Student: What is the target, and where does the binder sit on it?

Tutor: It is a bacterial protein of the isochorismatase family. The site is made mostly of loops and helical segments, with hydrophobic side chains lying among charged and polar ones. Every structure and outcome here is computed, and none has been checked by experiment.

Student: The target's sequence is: MTTENTQLVILDIQGKLSQIVYKSEEVLHNSRILIEGSKLLELPIIWVEQMPDKLGTTHPVIAEILEGKTSVKKSSFSAWSNAEFRKELRANNCKHVLLIGIETHICIYQTALDLLAEGYEVSVIADAVSSRTESNKLIGLTMLRDAGATLLSTEAALFALLRTAEHPQFKEIARLVK

The starting design, a 65-residue minibinder, is: GVEEMKEKIRKYAEELMESAKEKGEDEAYQILKDIKDELDNNDFDMDELKELYQAVWYIKYIWEL

The predicted pose of the binder on its target:
């Protein structure tokens, strides 16, 4: 996993659900850190929303740092089923995908399965994903690991991309995770 | 067909509106009402109806109706 071969995918951090998932404030906090860190490291970012005209738009603390981007809108659970998503993902030409969002056991899980089947390397950011219950989050993380995804924390992912404390962005990234 | 699917979605939305009212979930009630109004005022193909059905199910799921 390098800054040259990694892209970030943000799934469905929207409306009422983004407020009621297990440890929602932690998920929003870590998602914001990872997005800001990804921007500093110049990673491609794909922003995905589930039927936002019916289910509400992306949570404001996330949407405001995605200013200037347009979301991919899907009705499927897996983002891979959406043709616009596939086109954007392939155009980025990054074999490693970082996944954040909700729900761990539904949209994250099904998207990760499709990406793994297509030959992508997938890392799920365990402190930036969740489900309505702690039980479904833990089940989802177990299923993801068993399927061949890597589980990382937000901090672990950013430090893995930095590689060394000598990286030009090290101080800014360290400040984000502090 | 299309008309049968529209009636199925309308009936499902109406049942969930009653549940939302009983539970004091005003936001869910309004979203369901807007979907019902869309069904009454527009033409749809089957793919669009499948998406509306899925949206109604999501509202049930999210608000635990």
């Amino acid at each position: 996993m390098t800054t040259e071969n990694t892209q970030l995918v943000i799934l469905d951090i929207q409306g009422k659900l983004s407020q009621i998932v297990y440890k929602s404030e932690e998920v929003l906090h870590n998602s914001r850190i990872l997005i800001e860190g990804s921007k500093l490291l110049e990673l491609p970012i794909i922003w995905v929303e589930q039927m936002p005209d019916k289910l509400g738009t992306t949570h404001p603390v996330i949407a405001e740092i995605l200013e200037g981007k347009t979301s991919v809108k899907k009705s499927s659970f897996s983002a891979w089923s959406n043709a616009e998503f596939r086109k954007e993902l392939r155009a980025n030409n990054c074999k490693h995908v970082l996944l954040i969002g909700i729900e761990t056991h539904i949209c994250i899980y099904q998207t990760a399965l499709d990406l793994l089947a297509e030959g992508y390397e997938v890392s799920v950011i365990a402190d930036a994903v969740s489900s309505r219950t702690e039980s479904n989050k833990l089940i989802g993380l177990t299923m993801l690991r068993d399927a061949g995804a890597t589980l990382l924390s937000t901090e672990a992912a950013l430090f893995a991309l930095l590689r060394t404390a000598e990286h030009p962005q090290f101080k800014e990234i360290a400040r984000l995770v502090k | 067909g299309v008309e049968e699917m529209k009636e199925k979605i309308r009936k499902y939305a109406e049942e969930l509106m009653e549940s939302a009212k009983e539970k004091g979930e005003d936001e869910a009630y309004q979203i369901l009402k807007d979907i019902k109004d869309e069904l009454d005022n527009n033409d749809f193909d089957m793919d669009e109806l499948k998406e509306l059905y899925q949206a109604v199910w999501y509202i049930k799921y999210i608000w635990e109706l």

In the first round, p.Glu51Leu replaces a glutamate on the binder's third helix that rests against target Ser75 and hydrogen-bonds to it. Briefly, what happens to binding?

Tutor: The mutation is predicted to impair it. Leucine only grazes target Met51 and Ser75, and its side chain cannot form a hydrogen bond. That loss probably outweighs a salt bridge that appears between binder Glu25 and target Lys16. Glu51 stays.

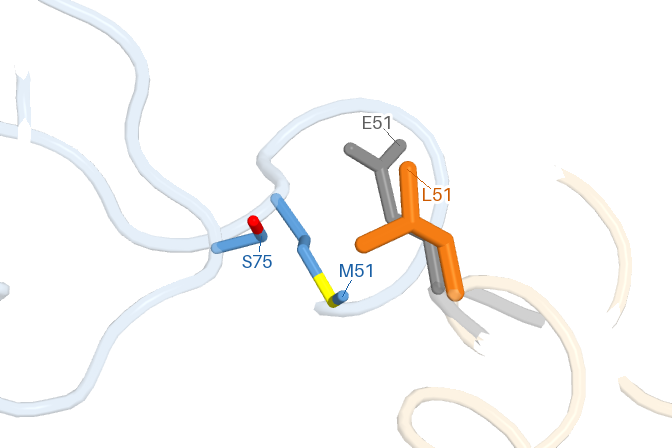
The p.Glu51Leu site with target Met51 and Ser75, showing the old side chain in gray, the new one in orange and target residues in blue. Each close-up shows one of several predicted models, with close polar atoms joined by dashes; the text counts only contacts that most of the models share.

Student: Binder Glu25 lies in a loop and just brushes target Lys16. Where does p.Glu25Asn stand relative to the best design so far?

Tutor: Behind it, in the prediction. Asparagine keeps no lasting contact with the target. Glutamate's negative charge, on a side chain long enough to approach the lysine, may matter more than its light contact suggests.

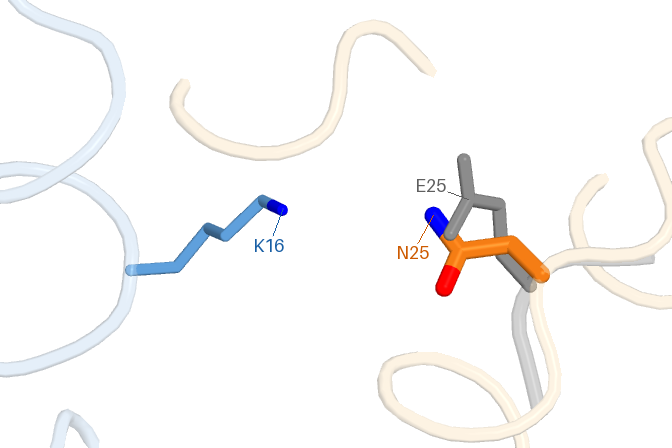
A close-up of p.Glu25Asn with target Lys16.

Student: Then p.Glu25Asp keeps the charge near Lys16 but shortens the side chain. Should it count as a gain-of-binding variant?

Tutor: No, predicted binding falls sharply, and the binder can no longer be placed reliably on the target. Charge alone seems insufficient. Reach or loop shape may matter, but there are no dependable contacts to explain so large a drop.

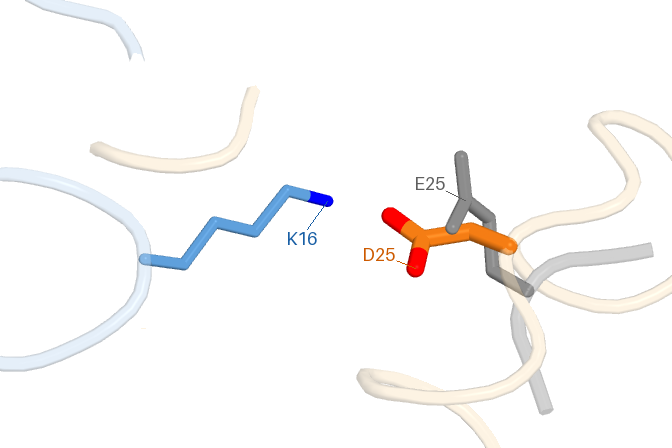
A close-up of p.Glu25Asp with target Lys16.

Student: Binder Phe44, also in a loop, has no consistent contact with the target. What does p.Phe44His do to binding?

Tutor: It has essentially no predicted effect. Histidine does not engage the target either, which fits a position outside the interface. Phe44 is kept.

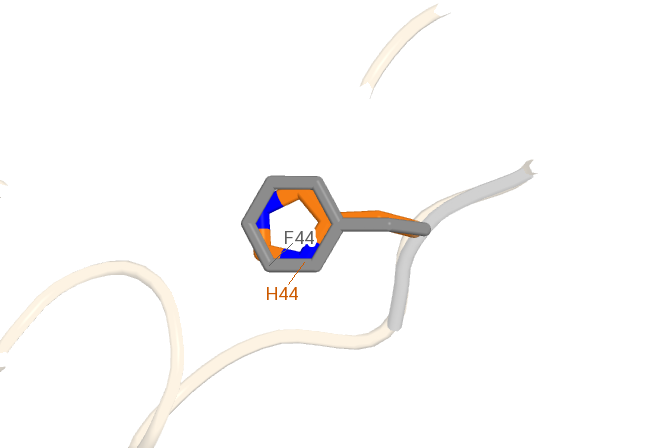
The p.Phe44His site, with no target residue near enough to be drawn.

Student: On the third helix, binder Ile62 nestles against target Lys16 and Leu17. Where does p.Ile62Met rank against the best design so far?

Tutor: Far behind in modelled binding, with no trustworthy bound arrangement. Methionine is hydrophobic too, but longer, unbranched and more flexible, so this spot may depend on isoleucine's compact shape.

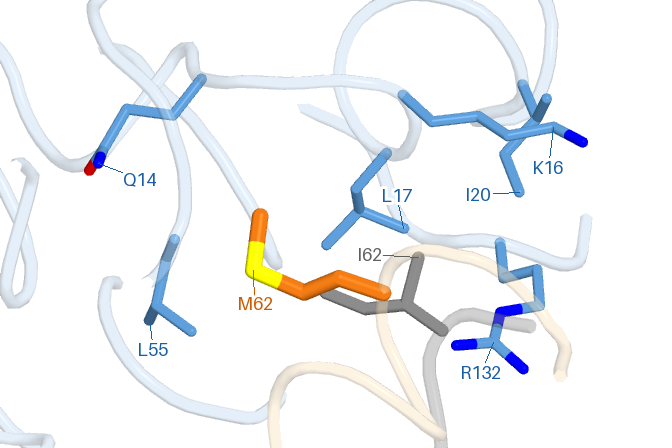
The p.Ile62Met site among target residues including Lys16, Leu17, Ile20 and Leu55.

Student: Binder Leu52, on the same helix, makes only glancing contact with target Lys54. Is p.Leu52Tyr a gain for binding?

Tutor: No, it is predicted to lose binding, even though the tyrosine now lies against Lys54. The contacts do not explain the loss; touching more of the target need not make a better design.

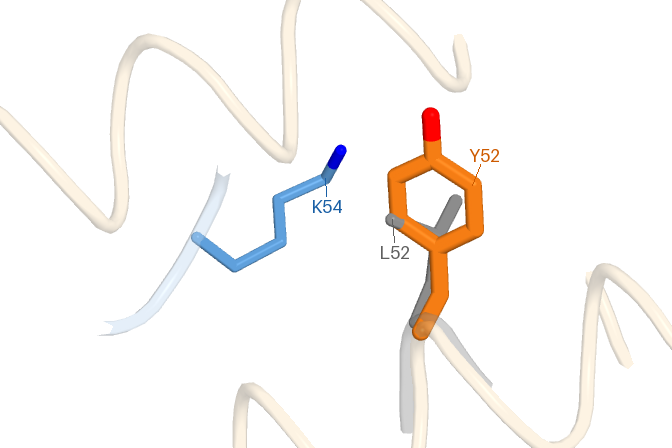
A view of p.Leu52Tyr beside target Lys54.

Student: Binder Tyr58, on the third helix, sits against target Gln50, Met51, Leu55 and Phe77. In short, how does p.Tyr58Leu affect binding?

Tutor: Hardly at all, as computed. Leucine retains contact with Leu55 and Phe77, and binder Glu25 gains a salt bridge to target Lys16. The aromatic ring appears dispensable, but the mutation is not carried forward.

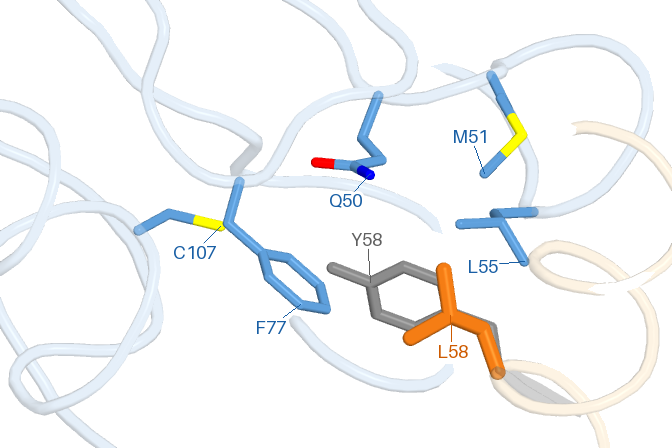
The p.Tyr58Leu site with target Gln50, Met51, Leu55, Phe77 and Cys107.

Student: With p.Tyr58Lys, a positive charge goes where the tyrosine meets that same patch. Where does this variant stand?

Tutor: About level with the best design so far in predicted binding. Lysine leans only on target Leu55, and binder Gln54 loses its packing against target Met51. Lysine's long hydrocarbon stem may be an adequate stand-in for the ring.

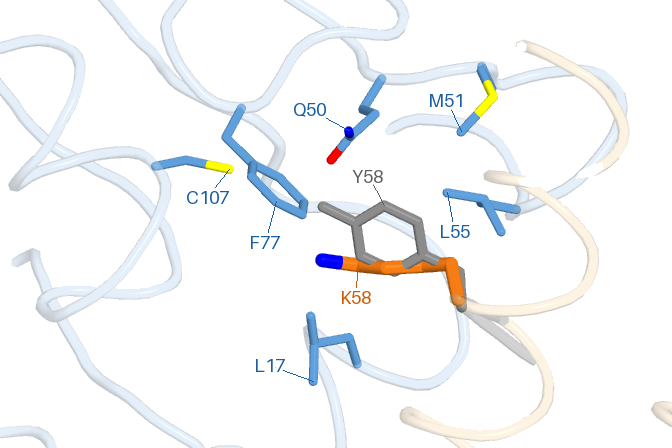
The p.Tyr58Lys site with target residues including Gln50, Met51, Leu55 and Phe77.

Student: Should p.Tyr58Gln, which trades that ring and its packing for a neutral amide, be considered a gain of binding?

Tutor: No, the prediction is neutral. Glutamine also keeps just the contact with target Leu55, again suggesting that tyrosine's broader packing brings little net benefit.

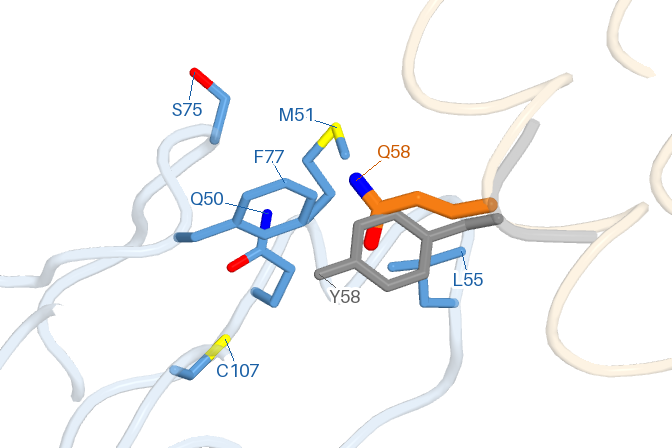
The p.Tyr58Gln site with target residues including Gln50, Leu55, Ser75 and Phe77.

Student: And p.Tyr58Glu, putting an acid where the tyrosine meets target Gln50 and its hydrophobic neighbours: what about binding?

Tutor: The mutation improves predicted binding, and this variant becomes the best design so far. Glu58 hydrogen-bonds to Gln50 while its stem rests on target Met51 and Leu55. None of the other residues tried here makes that bond, including the similarly shaped glutamine, so the carboxylate's strength as an acceptor is a plausible reason.

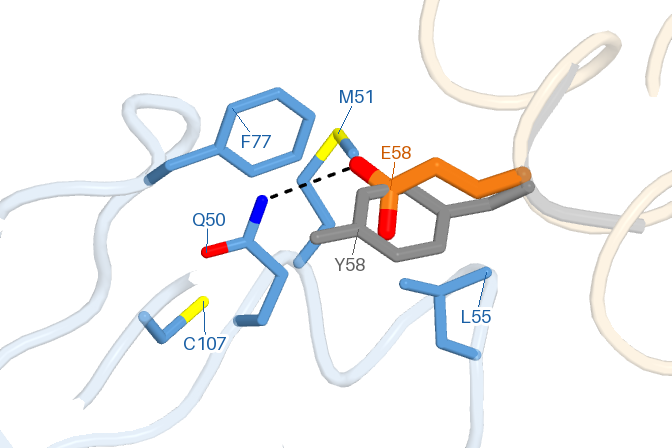
The p.Tyr58Glu site with target Gln50, Met51, Leu55, Phe77 and Cys107.

Student: With Glu58 carried forward, p.Glu38Trp replaces a residue on the binder's second helix that forms a salt bridge with target Lys54. How does it compare with the best design so far?

Tutor: It falls behind in the predictions. Tryptophan lies against Lys54, and binder Leu52 now does too, but the salt bridge is gone. Extra packing apparently cannot make up for the charge pair.

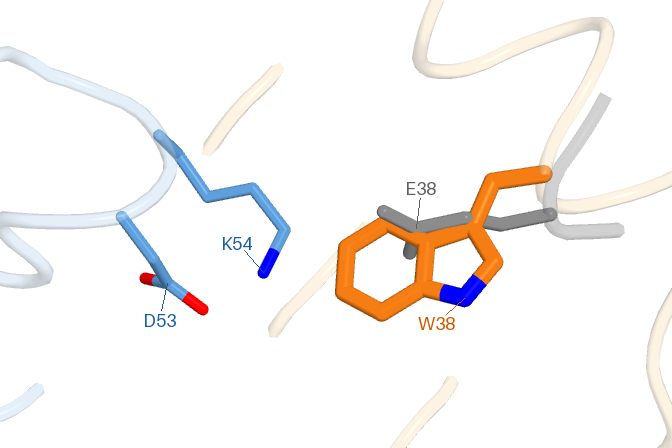
A close-up of p.Glu38Trp with target Asp53 and Lys54.

Student: Binder Trp63, at the end of the third helix, rests on target Lys16. Does p.Trp63Gln gain binding?

Tutor: No, it is predicted to lose a great deal, and the binder's placement becomes uncertain. A broad ring can cover the hydrocarbon part of a lysine, which a smaller, polar glutamine probably does poorly.

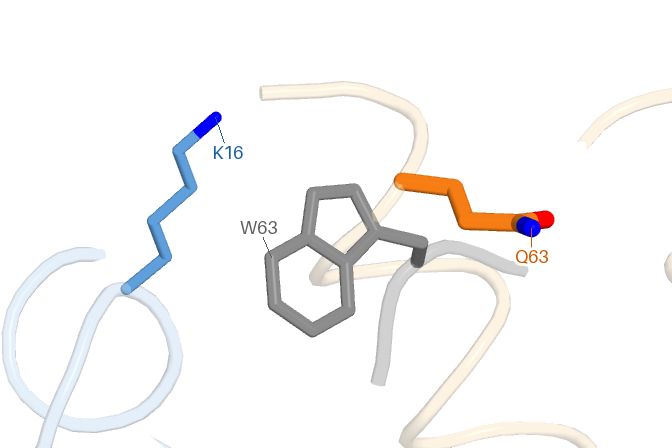
A view of p.Trp63Gln beside target Lys16.

Student: Back at binder Leu52, which skims target Lys54, what is the short answer on p.Leu52Lys and binding?

Tutor: It impairs modelled binding. The new lysine brings its positive charge close to that of Lys54, so repulsion is a likely contributor. Since uncharged tyrosine also does worse, leucine may additionally suit the binder's own packing.

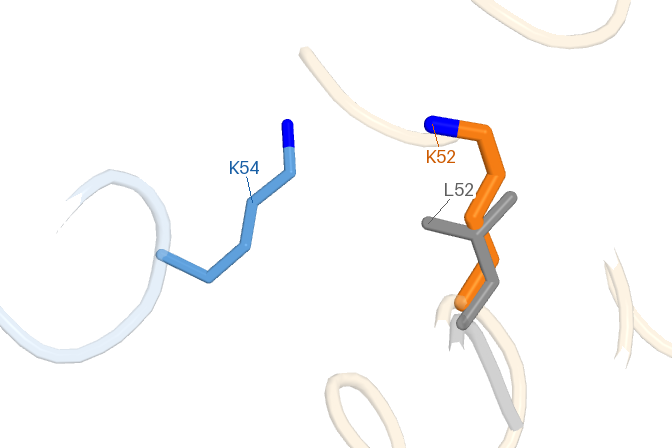
A view of p.Leu52Lys beside target Lys54.

Student: With p.Trp63Asp, an acid replaces the binder ring lying on target Lys16. Where does that leave it relative to the best design so far?

Tutor: Far behind, with no reliable predicted complex. One might expect aspartate to pair with the lysine, but this result and the glutamine one suggest that the position needs a large packing surface.

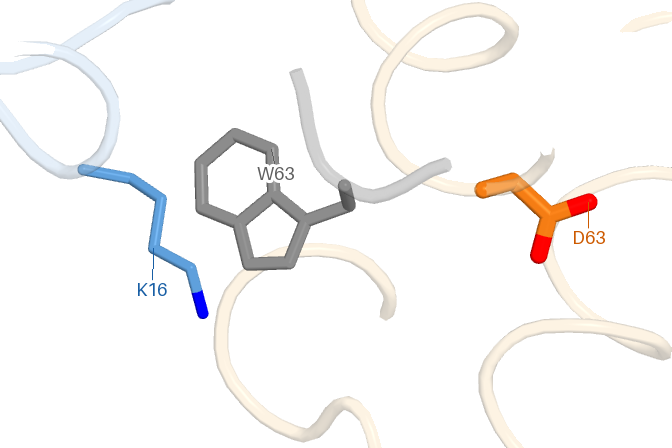
The p.Trp63Asp variant laid onto the earlier design's pose, with target Lys16.

Student: Should p.Ile62Lys, at the binder isoleucine tucked against target Lys16 and Leu17, be classed as gaining binding?

Tutor: No, the computed loss is large, and no convincing docked arrangement emerges. Lysine would bring a charge beside a leucine and another lysine. Methionine fares badly as well, so losing isoleucine's shape may be enough to cause the drop.

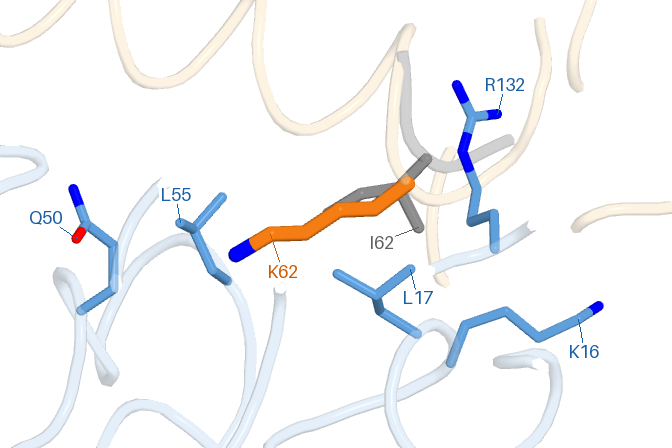
The p.Ile62Lys site with target Lys16, Leu17, Gln50, Leu55 and Arg132.

Student: Binder Ala55, on the third helix, fits against target Met51 and Lys54. What does p.Ala55Tyr mean for binding?

Tutor: It is expected to impair it severely, and the binder has no well-defined position on the target. Alanine probably lets the helix approach closely, leaving no room for a bulky ring.

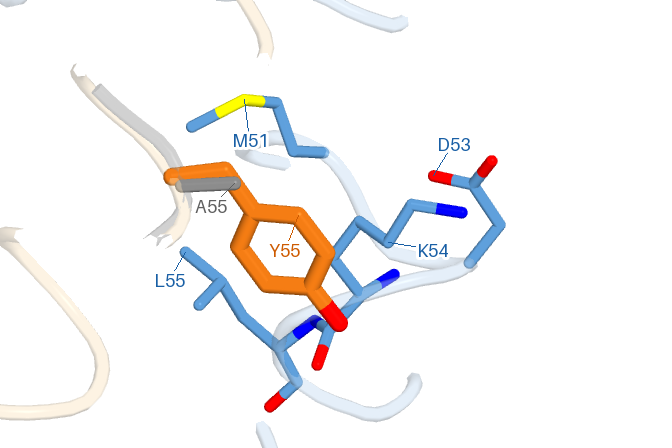
The p.Ala55Tyr variant laid onto the earlier design's pose, with target Met51, Asp53, Lys54 and Leu55.

Student: In this round, p.Trp63Tyr exchanges the binder ring on target Lys16 for a different aromatic one. Where does it stand?

Tutor: Roughly level with the best design so far, by prediction. Tyrosine still covers Lys16, and binder Ile59 picks up contact with target Leu55. Set beside glutamine and aspartate, this suggests that an aromatic face is what counts. Trp63 is retained.

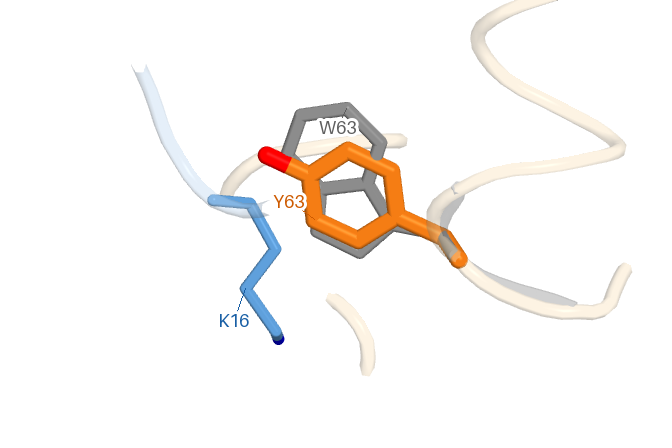
A close-up of p.Trp63Tyr with target Lys16.

Student: Binder Ile31, on the second helix, only just reaches target Lys54. Should p.Ile31Lys be considered a gain-of-binding variant?

Tutor: Yes, it gains predicted binding and is kept. Lys31 makes only faint contact with target Lys54, Leu55 and Gly56, which does not account for the gain. A flexible, charged side chain might suit this edge of the interface better than a hydrophobic one, but that is conjecture.

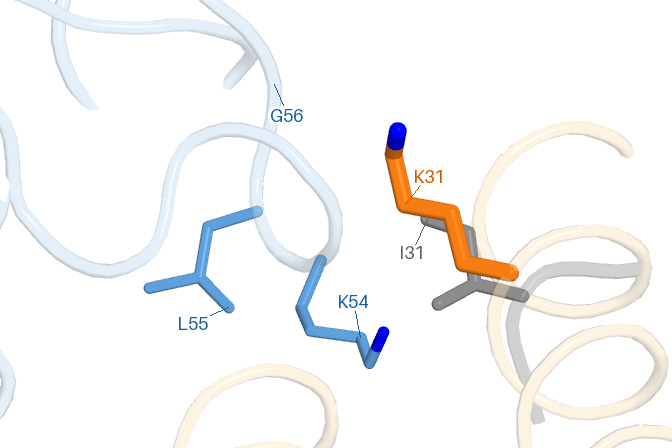
The p.Ile31Lys site with target Lys54, Leu55 and Gly56.

Student: Which design is best overall?

Tutor: The one carrying p.Tyr58Glu and p.Ile31Lys. It ranks far above the starting design, and its interface is predicted with confidence. Its sequence is: GVEEMKEKIRKYAEELMESAKEKGEDEAYQKLKDIKDELDNNDFDMDELKELYQAVWEIKYIWEL

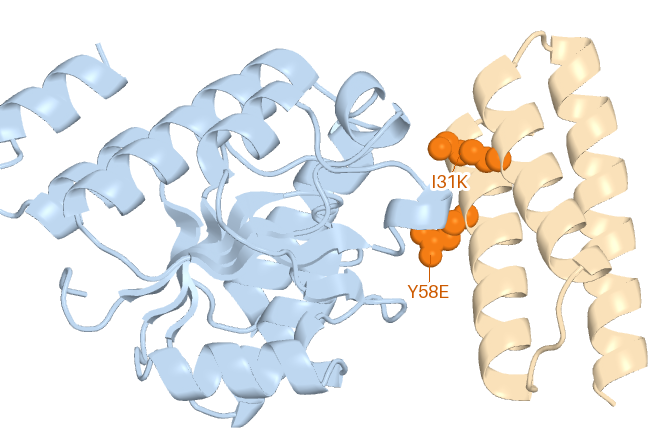
The whole final complex, with the target in pale blue, the binder in pale orange and the side chains that differ from the start as orange spheres.

Student: So what does this target want from a binder?

Tutor: The predictions favor an interface carried by the binder's third helix, with a small residue at 55 against target Met51 and Lys54, isoleucine at 62 against target Lys16, Leu17 and Leu55, and an aromatic ring at 63 over Lys16.

Around these, they favor glutamates with suitable partners: binder Glu58 with target Gln50, Glu51 with target Ser75, Glu38 with target Lys54, and Glu25 near target Lys16. Lysine is preferred to isoleucine at binder position 31.

Other contacts are present in both the starting and final models, though no mutation tests them. Binder Ile35 lies on target Lys54, and binder Gln54 meets target Met51 and the backbone of Ser75. Binder Tyr61 hydrogen-bonds to target Glu103 and, through its backbone, to target Arg132, which also forms a salt bridge with binder Glu64.

On the binder, the predictions argue most strongly against bulk at 55, long flexible side chains at 62, small polar ones at 63 and aspartate at 25. They also disfavor asparagine at 25, lysine or tyrosine at 52, and trading the polar contacts at 38 and 51 for hydrophobic side chains.